Client: The target is the aspartate carbamoyltransferase regulatory chain from Spirochaetales.

Target sequence: MKEIYKVYRIENGTVIDHLPAGTALKVIEIIGKNSDDFIAIGMNLDSRKIGKKDLIKYENKFLARDETDKLALLAPGASINIVKDGMVVEKRKISIPAILKNIIACKNPNCICNLEKVETEFYLTNEEKKQYRCKYCEREYEISDDFLF

Starting minibinder: SLVNFEGFSKEEMKEYVYYALPMIIDPEDPIDVERDGDALIVYWKGKRLRLEVEPRYYEVEVL

The predicted pose of the binder on its target:
């Protein structure tokens, strides 16, 4: 008996690779999906780089800047492959942004960001801890998923 | 196969395989690749895989 596998191929869109295992569904929840186009997900795949990985293929979706910033917080070190006409035209390794504008909320209820409709701005203070300082109230936070807008 | 590999260098074929099959083959795994007509033969972890490119999927046969 032949052993044959079929792996979905996207023509135009985005392949997110090297997601830590268990993060793909959270990424889709936060980043979203195209309304009518297929999404392929690989979960718990072998990876020499990180042991186990998840992977997402988005047909007809290219990430906006705010989506790549959110992705960087959820899965720093993930790879983005931009696909056009069935070929990769750009490869990027995602890194934690030094500055986050209107990506995360400030947890200080007395911050001007929460008292007035001022867009949030945060500065990276510790990359390993995903720690950021609020521009306005200067509180520091280790960022978790519940900060994301 | 939708891709004509005839003009690809060995390195271009390897890069294509790593792109096409990230659900199977990690870029950190060493591979070798050779052309078989309009398909690629991939040597990975002691296995031989035959890769064909179709409109909506990559077809991978374990040889």
């Amino acid at each position: 008996m032949k052993e044959i596998y079929k792996v979905y191929r996207i023509e135009n869109g985005t392949v997110i690779d090297h997601l830590p295992a268990g993060t793909a569904l959270k990424v889709i929840e936060i980043i979203g999906k195209n309304s009518d186009d297929f999404i392929a997900i690989g979960m718990n795949l072998d990876s020499r780089k990180i042991g186990k990985k998840d992977l997402i293929k988005y047909e007809n979706k290219f990430l906006a800047r705010d989506e790549t910033d959110k992705l960087a917080l959820l899965a720093p070190g993930a790879s983005i492959n931009i696909v056009k006409d069935g070929m990769v035209v750009e490869k990027r390794k995602i890194s934690i942004p030094a500055i986050l504008k209107n990506i995360i909320a400030c947890k200080n209820p007395n911050c001007i960001c929460n008292l007035e409709k001022v867009e949030t701005e945060f500065y990276l203070t510790n990359e390993e801890k995903k720690q950021y300082r609020c521009k306005y109230c200067e509180r520091e936070y280790e960022i978790s998923d519940d900060f994301l807008f | 196969s939708l891709v004509n590999f005839e003009g690809f260098s060995k390195e271009e074929m390897k890069e294509y395989v790593y792109y096409a099959l990230p659900m199977i083959i990690d870029p950190e795994d060493p591979i070798d690749v050779e052309r078989d007509g309009d398909a690629l033969i991939v040597y990975w972890k002691g296995k031989r895989l035959r890769l064909e490119v179709e409109p909506r999927y990559y077809e991978v046969e374990v040889l």

Consultant: All structures and outcomes here are computed predictions, and none is confirmed by experiment.

Client: The first step is Y16I/Y58M. Binder Tyr16, in the helix, rests on target Met87. Binder Tyr58, in the fourth strand, pairs its backbone with target Val7 and touches Arg9. What happens?

Consultant: Computed binding goes down sharply, and no reliable bound arrangement emerges. Two aromatic rings are removed together, so either loss could be responsible.

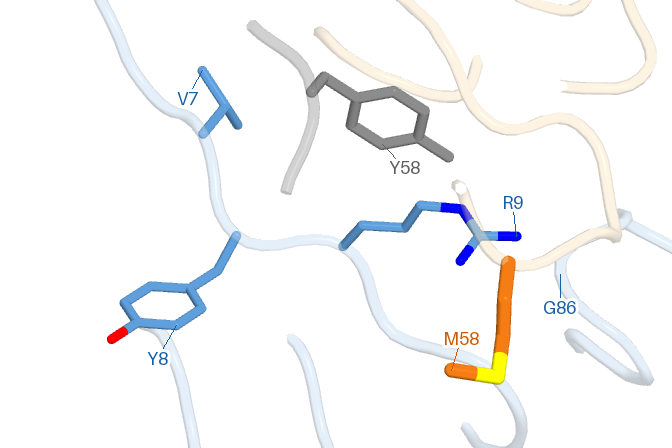
Y58M overlaid on the earlier pose near target Val7 and Arg9, with the old side chain gray, the new one orange and target residues blue. The close-ups each come from a single predicted structure, whose polar contacts are dashed; some don't hold up in repeat predictions, and the text doesn't count them.

Client: What about Y16A/Y58R, at those same positions?

Consultant: It also ranks far worse than the start, with no dependable placement. Alanine offers target Met87 little surface, and arginine may repel target Arg9.

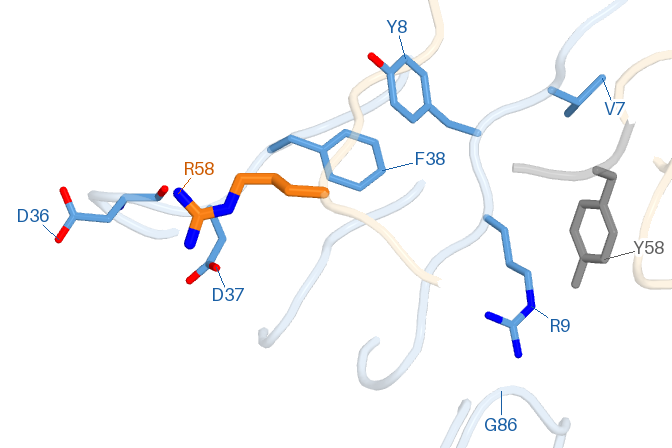
Y58R overlaid on the earlier pose near target Val7, Tyr8 and Arg9.

Client: And Y16L alone, changing just the ring on target Met87?

Consultant: Again computed binding falls steeply, and the binder's position is uncertain. Leucine is hydrophobic too, so the site may need tyrosine's flat ring or its hydroxyl.

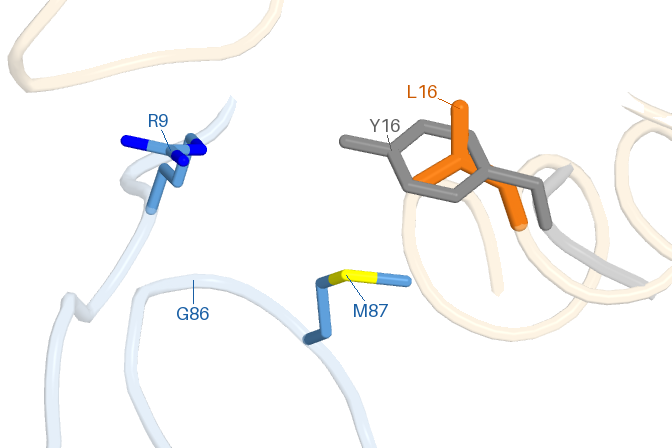
Y16L beside target Gly86 and Met87.

Client: Next is E12A/P22G/P27D. Binder Glu12, in the helix, has no steady contact. In the following loop, Pro22 makes a backbone hydrogen bond to target Lys53 and touches Leu55, while Pro27 leans on target His18.

Consultant: This ranks better and becomes the current lead. Binder Gly22 keeps the backbone bond but leaves Leu55, Asp27 hydrogen-bonds to His18, and Ala12 stays uninvolved. Binder Tyr19 also gains target Val15 and Asn81, and binder Met23 gains target Lys57. A more flexible loop with a new polar contact may settle in better, though no substitution is isolated.

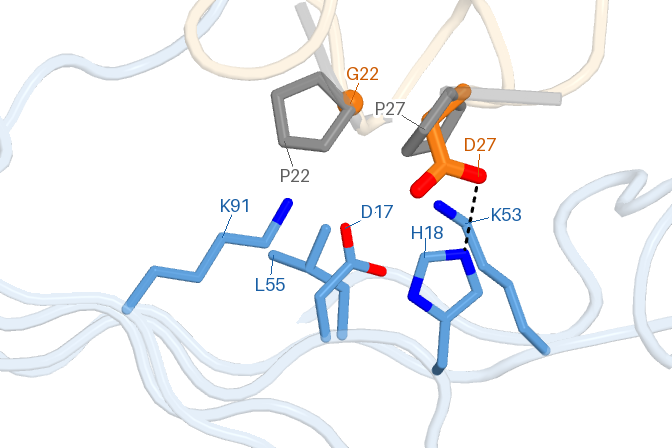
P22G and P27D near target His18, Lys53 and Leu55.

Client: Then N4D/D27P? Binder Asn4 is a loop residue without a steady partner, and Asp27 has that bond to target His18.

Consultant: Computed binding goes down. Proline only rests against His18, and binder Asp26 loses its salt bridge to target Lys53. That suggests Asp27 is useful, although the added charge at position 4 could also matter.

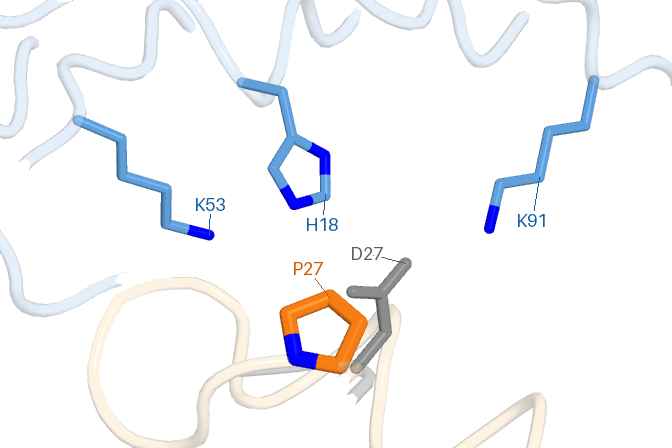
D27P near target His18 and Lys53.

Client: How does Y19F fare? This helix tyrosine lies against target Val15, Asn81, Val83 and Val88.

Consultant: Computed binding goes up, making this the current lead. The phenylalanine keeps Val83 and Val88 while the other contacts lapse. Added contact therefore isn't the explanation, but a valine-rich patch may prefer a ring with no hydroxyl to bury.

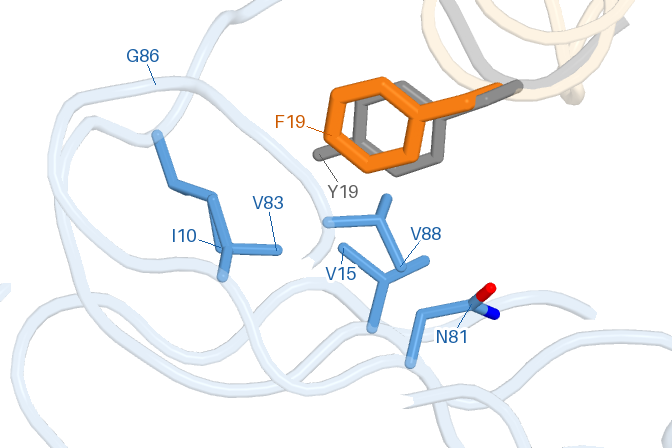
Y19F among target Val15, Asn81, Val83 and Val88.

Client: Now F19H/E61A. Binder Phe19 sits on those two valines, and Glu61, in the fourth strand, forms a salt bridge with target Lys2 and touches Ile4.

Consultant: The pair ranks worse. The histidine retains only target Val88, and the alanine loses the salt bridge, just grazing target Glu3 and Ile4. Both the more polar ring and the missing charge pair plausibly cost something.

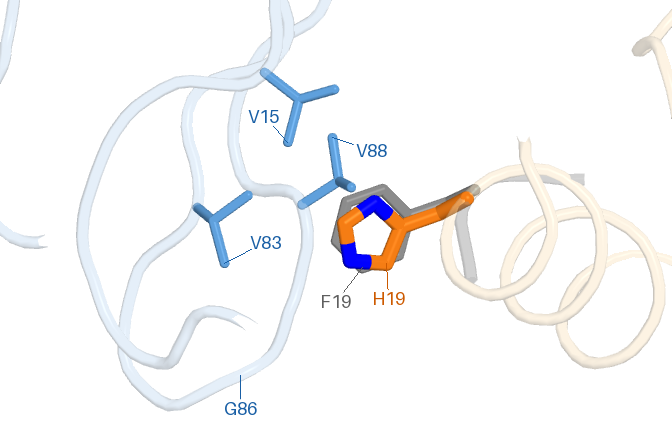
F19H near target Val83 and Val88.

Client: What of D26L/Y57E? The binder's loop residue Asp26 touches target Ser47, and its strand residue Tyr57 lies along target Lys6.

Consultant: Computed binding drops a long way, leaving no trustworthy pose. Leucine may suit the polar loop site poorly, and glutamate, despite complementing lysine's charge, lacks the ring's packing surface. Their effects can't be separated.

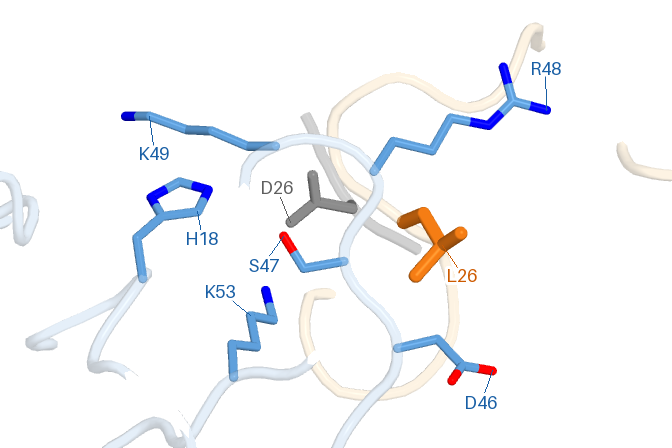
D26L near target Ser47, Arg48 and Lys53.

Client: The next step is F8W/L51F. Binder Phe8, in a loop, touches target Met87, while Leu51 in the binder's third strand has no steady contact.

Consultant: It ranks better and is carried forward as the current lead. Binder Trp8 stays on Met87, and Phe51 remains off the interface. Binder Phe19 regains target Asn81, and binder Leu21 reaches target Val7. The larger rings might cover the methionine better or adjust the binder's own packing.

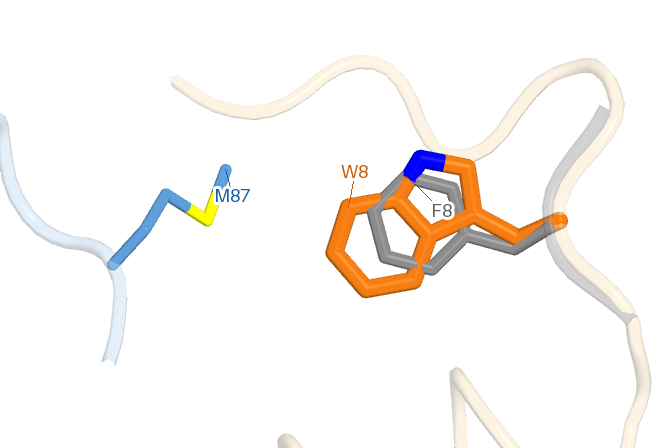
F8W beside target Met87.

Client: And R35V/E54M? Binder Arg35, in the first strand, has no steady partner, and Glu54, in the third, only brushes target Arg9.

Consultant: The ranking is essentially unchanged, so the current lead stays. Both replacements remain peripheral, which may explain the tolerance, even though binder Asp26 stops packing against target Arg48.

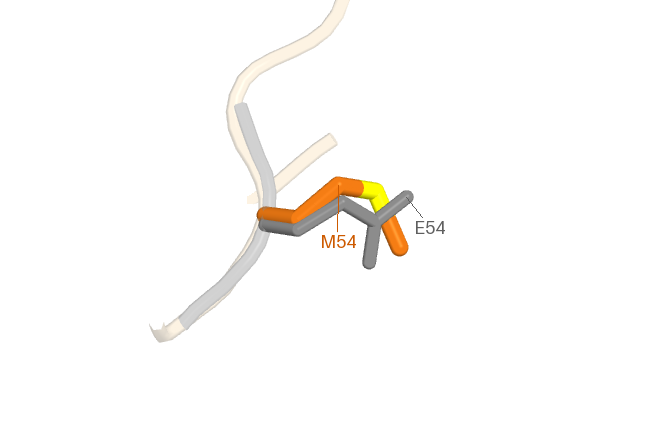
E54M, with no target residue near enough to draw.

Client: How about L2V/E54V? Binder Leu2, in a loop, skims target Arg9, as Glu54 does.

Consultant: That ranks far worse. Both valines still skim Arg9. Binder Val3 loses target Met87, and binder Glu59 shifts from target Ile4 to Lys6. These modest changes don't readily explain so large a drop.

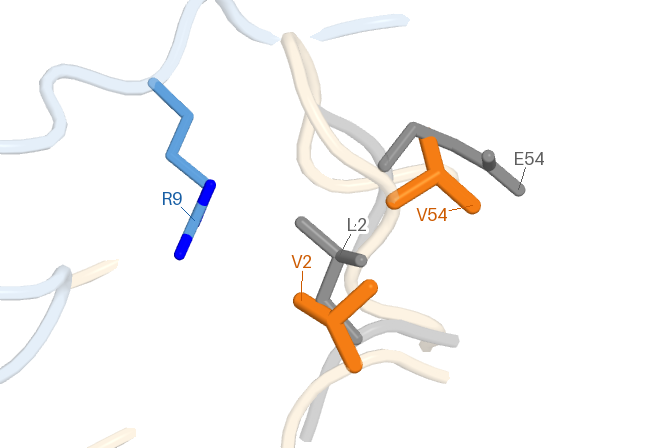
L2V and E54V near target Arg9.

Client: Then comes D27N/E59R. Binder Asp27 hydrogen-bonds to target His18, and binder Glu59, in the fourth strand, rests on target Ile4.

Consultant: Computed binding holds about level, and neither substitution is kept. The asparagine touches His18 without the bond, while the arginine keeps Ile4 but approaches the positive target Lys2. Binder Tyr57 gains a hydrogen bond to target Lys6, and binder Arg56 loses its salt bridge to the target's Glu59. Gains and losses may cancel.

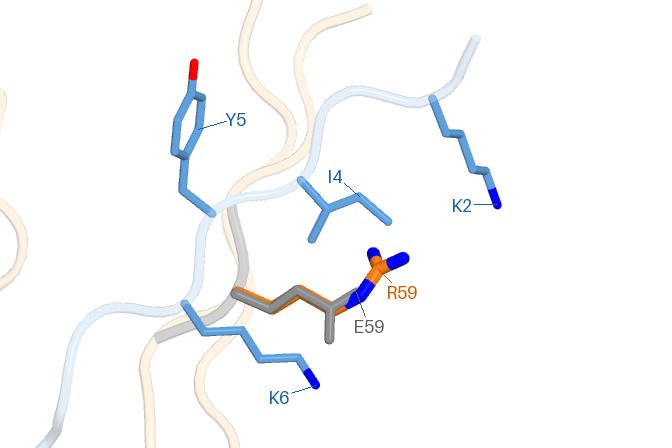
E59R near target Lys2, Ile4 and Lys6.

Client: What does Y57L do, replacing the ring along target Lys6?

Consultant: It sends computed binding down steeply. Leucine still touches Lys6, so the contacts alone don't explain it. A broad aromatic face probably suits lysine's long chain and positive tip better, and tyrosine also favors strands.

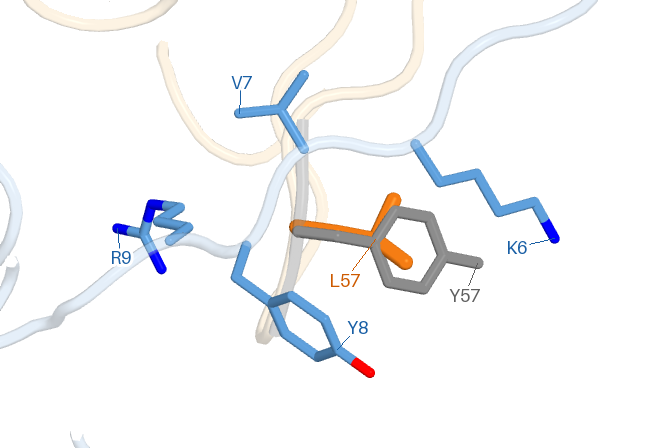
Y57L beside target Lys6 and Tyr8.

Client: And E54N/Y58N? Binder Glu54 hardly reaches target Arg9, while binder Tyr58 pairs with target Val7's backbone and covers both Val7 and Arg9.

Consultant: This one ranks worse. Binder Asn58 keeps the pairing and Arg9 but no longer packs against Val7, and binder Asp26 loses its packing with target Arg48. Binder Asn54 adds a backbone hydrogen bond to Arg9, and binder Met23 reaches Val7. Losing the ring may outweigh those gains.

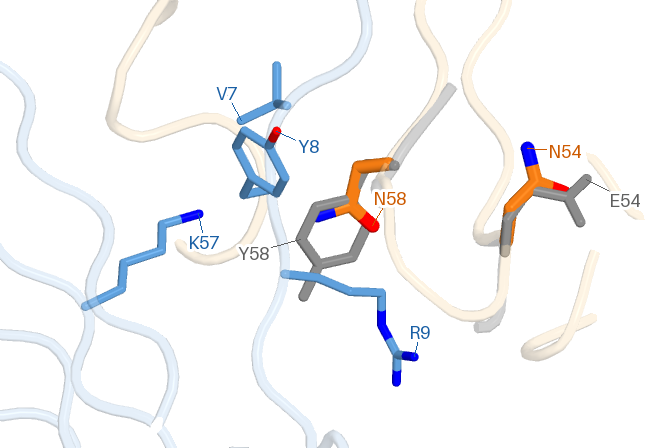
Y58N and E54N near target Val7 and Arg9.

Client: Consider Y16T/V60Q. In the current lead, Tyr16 touches target Met87 and hydrogen-bonds to the backbone of Gly86. Binder Val60 pairs its backbone with target Tyr5.

Consultant: Computed binding goes far down, and the binder can't be placed with confidence. This fits the other nonaromatic replacements of Tyr16, though the glutamine may contribute.

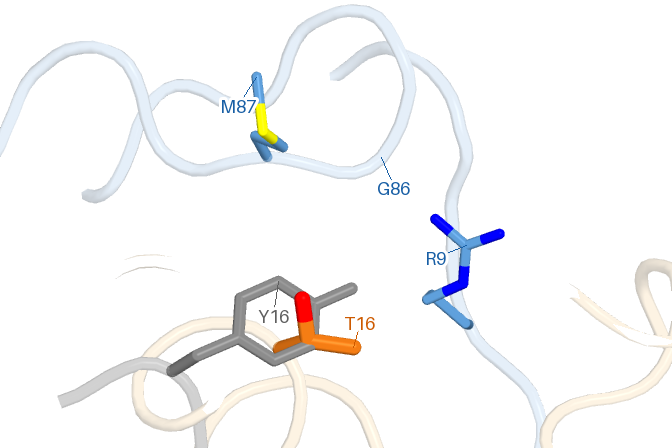
Y16T near target Gly86 and Met87.

Client: What about Y16F/Y57K? Binder Tyr16 has those same partners, and Tyr57 lies on target Lys6.

Consultant: It ranks worse. The phenylalanine keeps target Met87 but loses the Gly86 bond, and the lysine touches Lys6, bringing like charges together. Either could hurt. Still, a pose survives, suggesting that a ring at position 16 helps seat the binder.

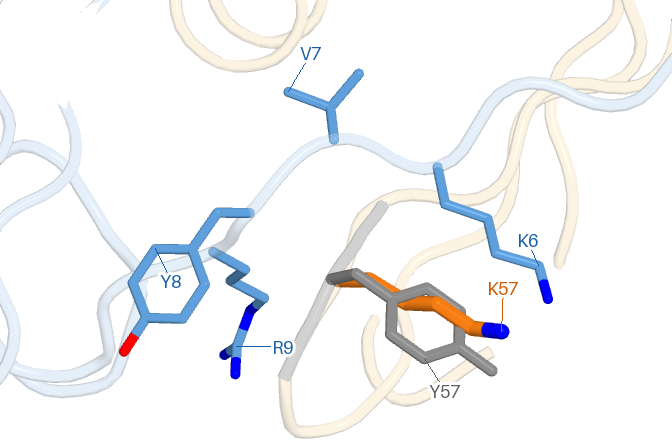
Y57K beside target Lys6 and Tyr8.

Client: Which design is best overall?

Consultant: The one combining E12A/P22G/P27D, Y19F and F8W/L51F. It ranks far better than the start and has a confidently predicted interface.

Its sequence: SLVNFEGWSKEAMKEYVYFALGMIIDDEDPIDVERDGDALIVYWKGKRLRFEVEPRYYEVEVL

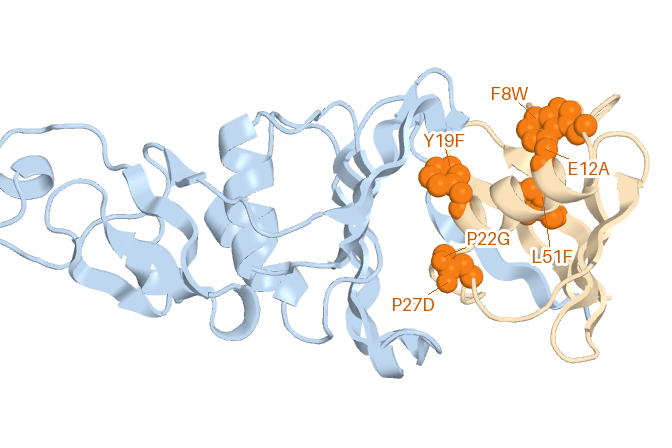
The final complex, with the target pale blue, the binder pale orange and side chains that differ from the start as orange spheres.

Client: So what does this target want from a binder?

Consultant: The predictions favor a strand in which binder Arg56, Tyr58, Val60 and Val62 pair with the backbones of target Arg9, Val7, Tyr5 and Glu3. Its side chains matter too, most clearly Tyr57 against target Lys6, and more tentatively Tyr58 over target Val7 and Glu61 beside target Lys2.

They also favor aromatic rings on the target's hydrophobic surface: binder Tyr16 at target Gly86 and Met87, with Trp8 sharing that methionine, and binder Phe19 on target Val83 and Val88. In the binder's preferred loop, Gly22 bonds to target Lys53, Met23 covers target Leu45 and Leu55, and acidic residues meet target His18, Ser47 and Arg48.

By these predictions, avoid nonaromatic residues at binder positions 16 and 57 and more polar rings at 19, and don't assume that a residue with little target contact is free to change.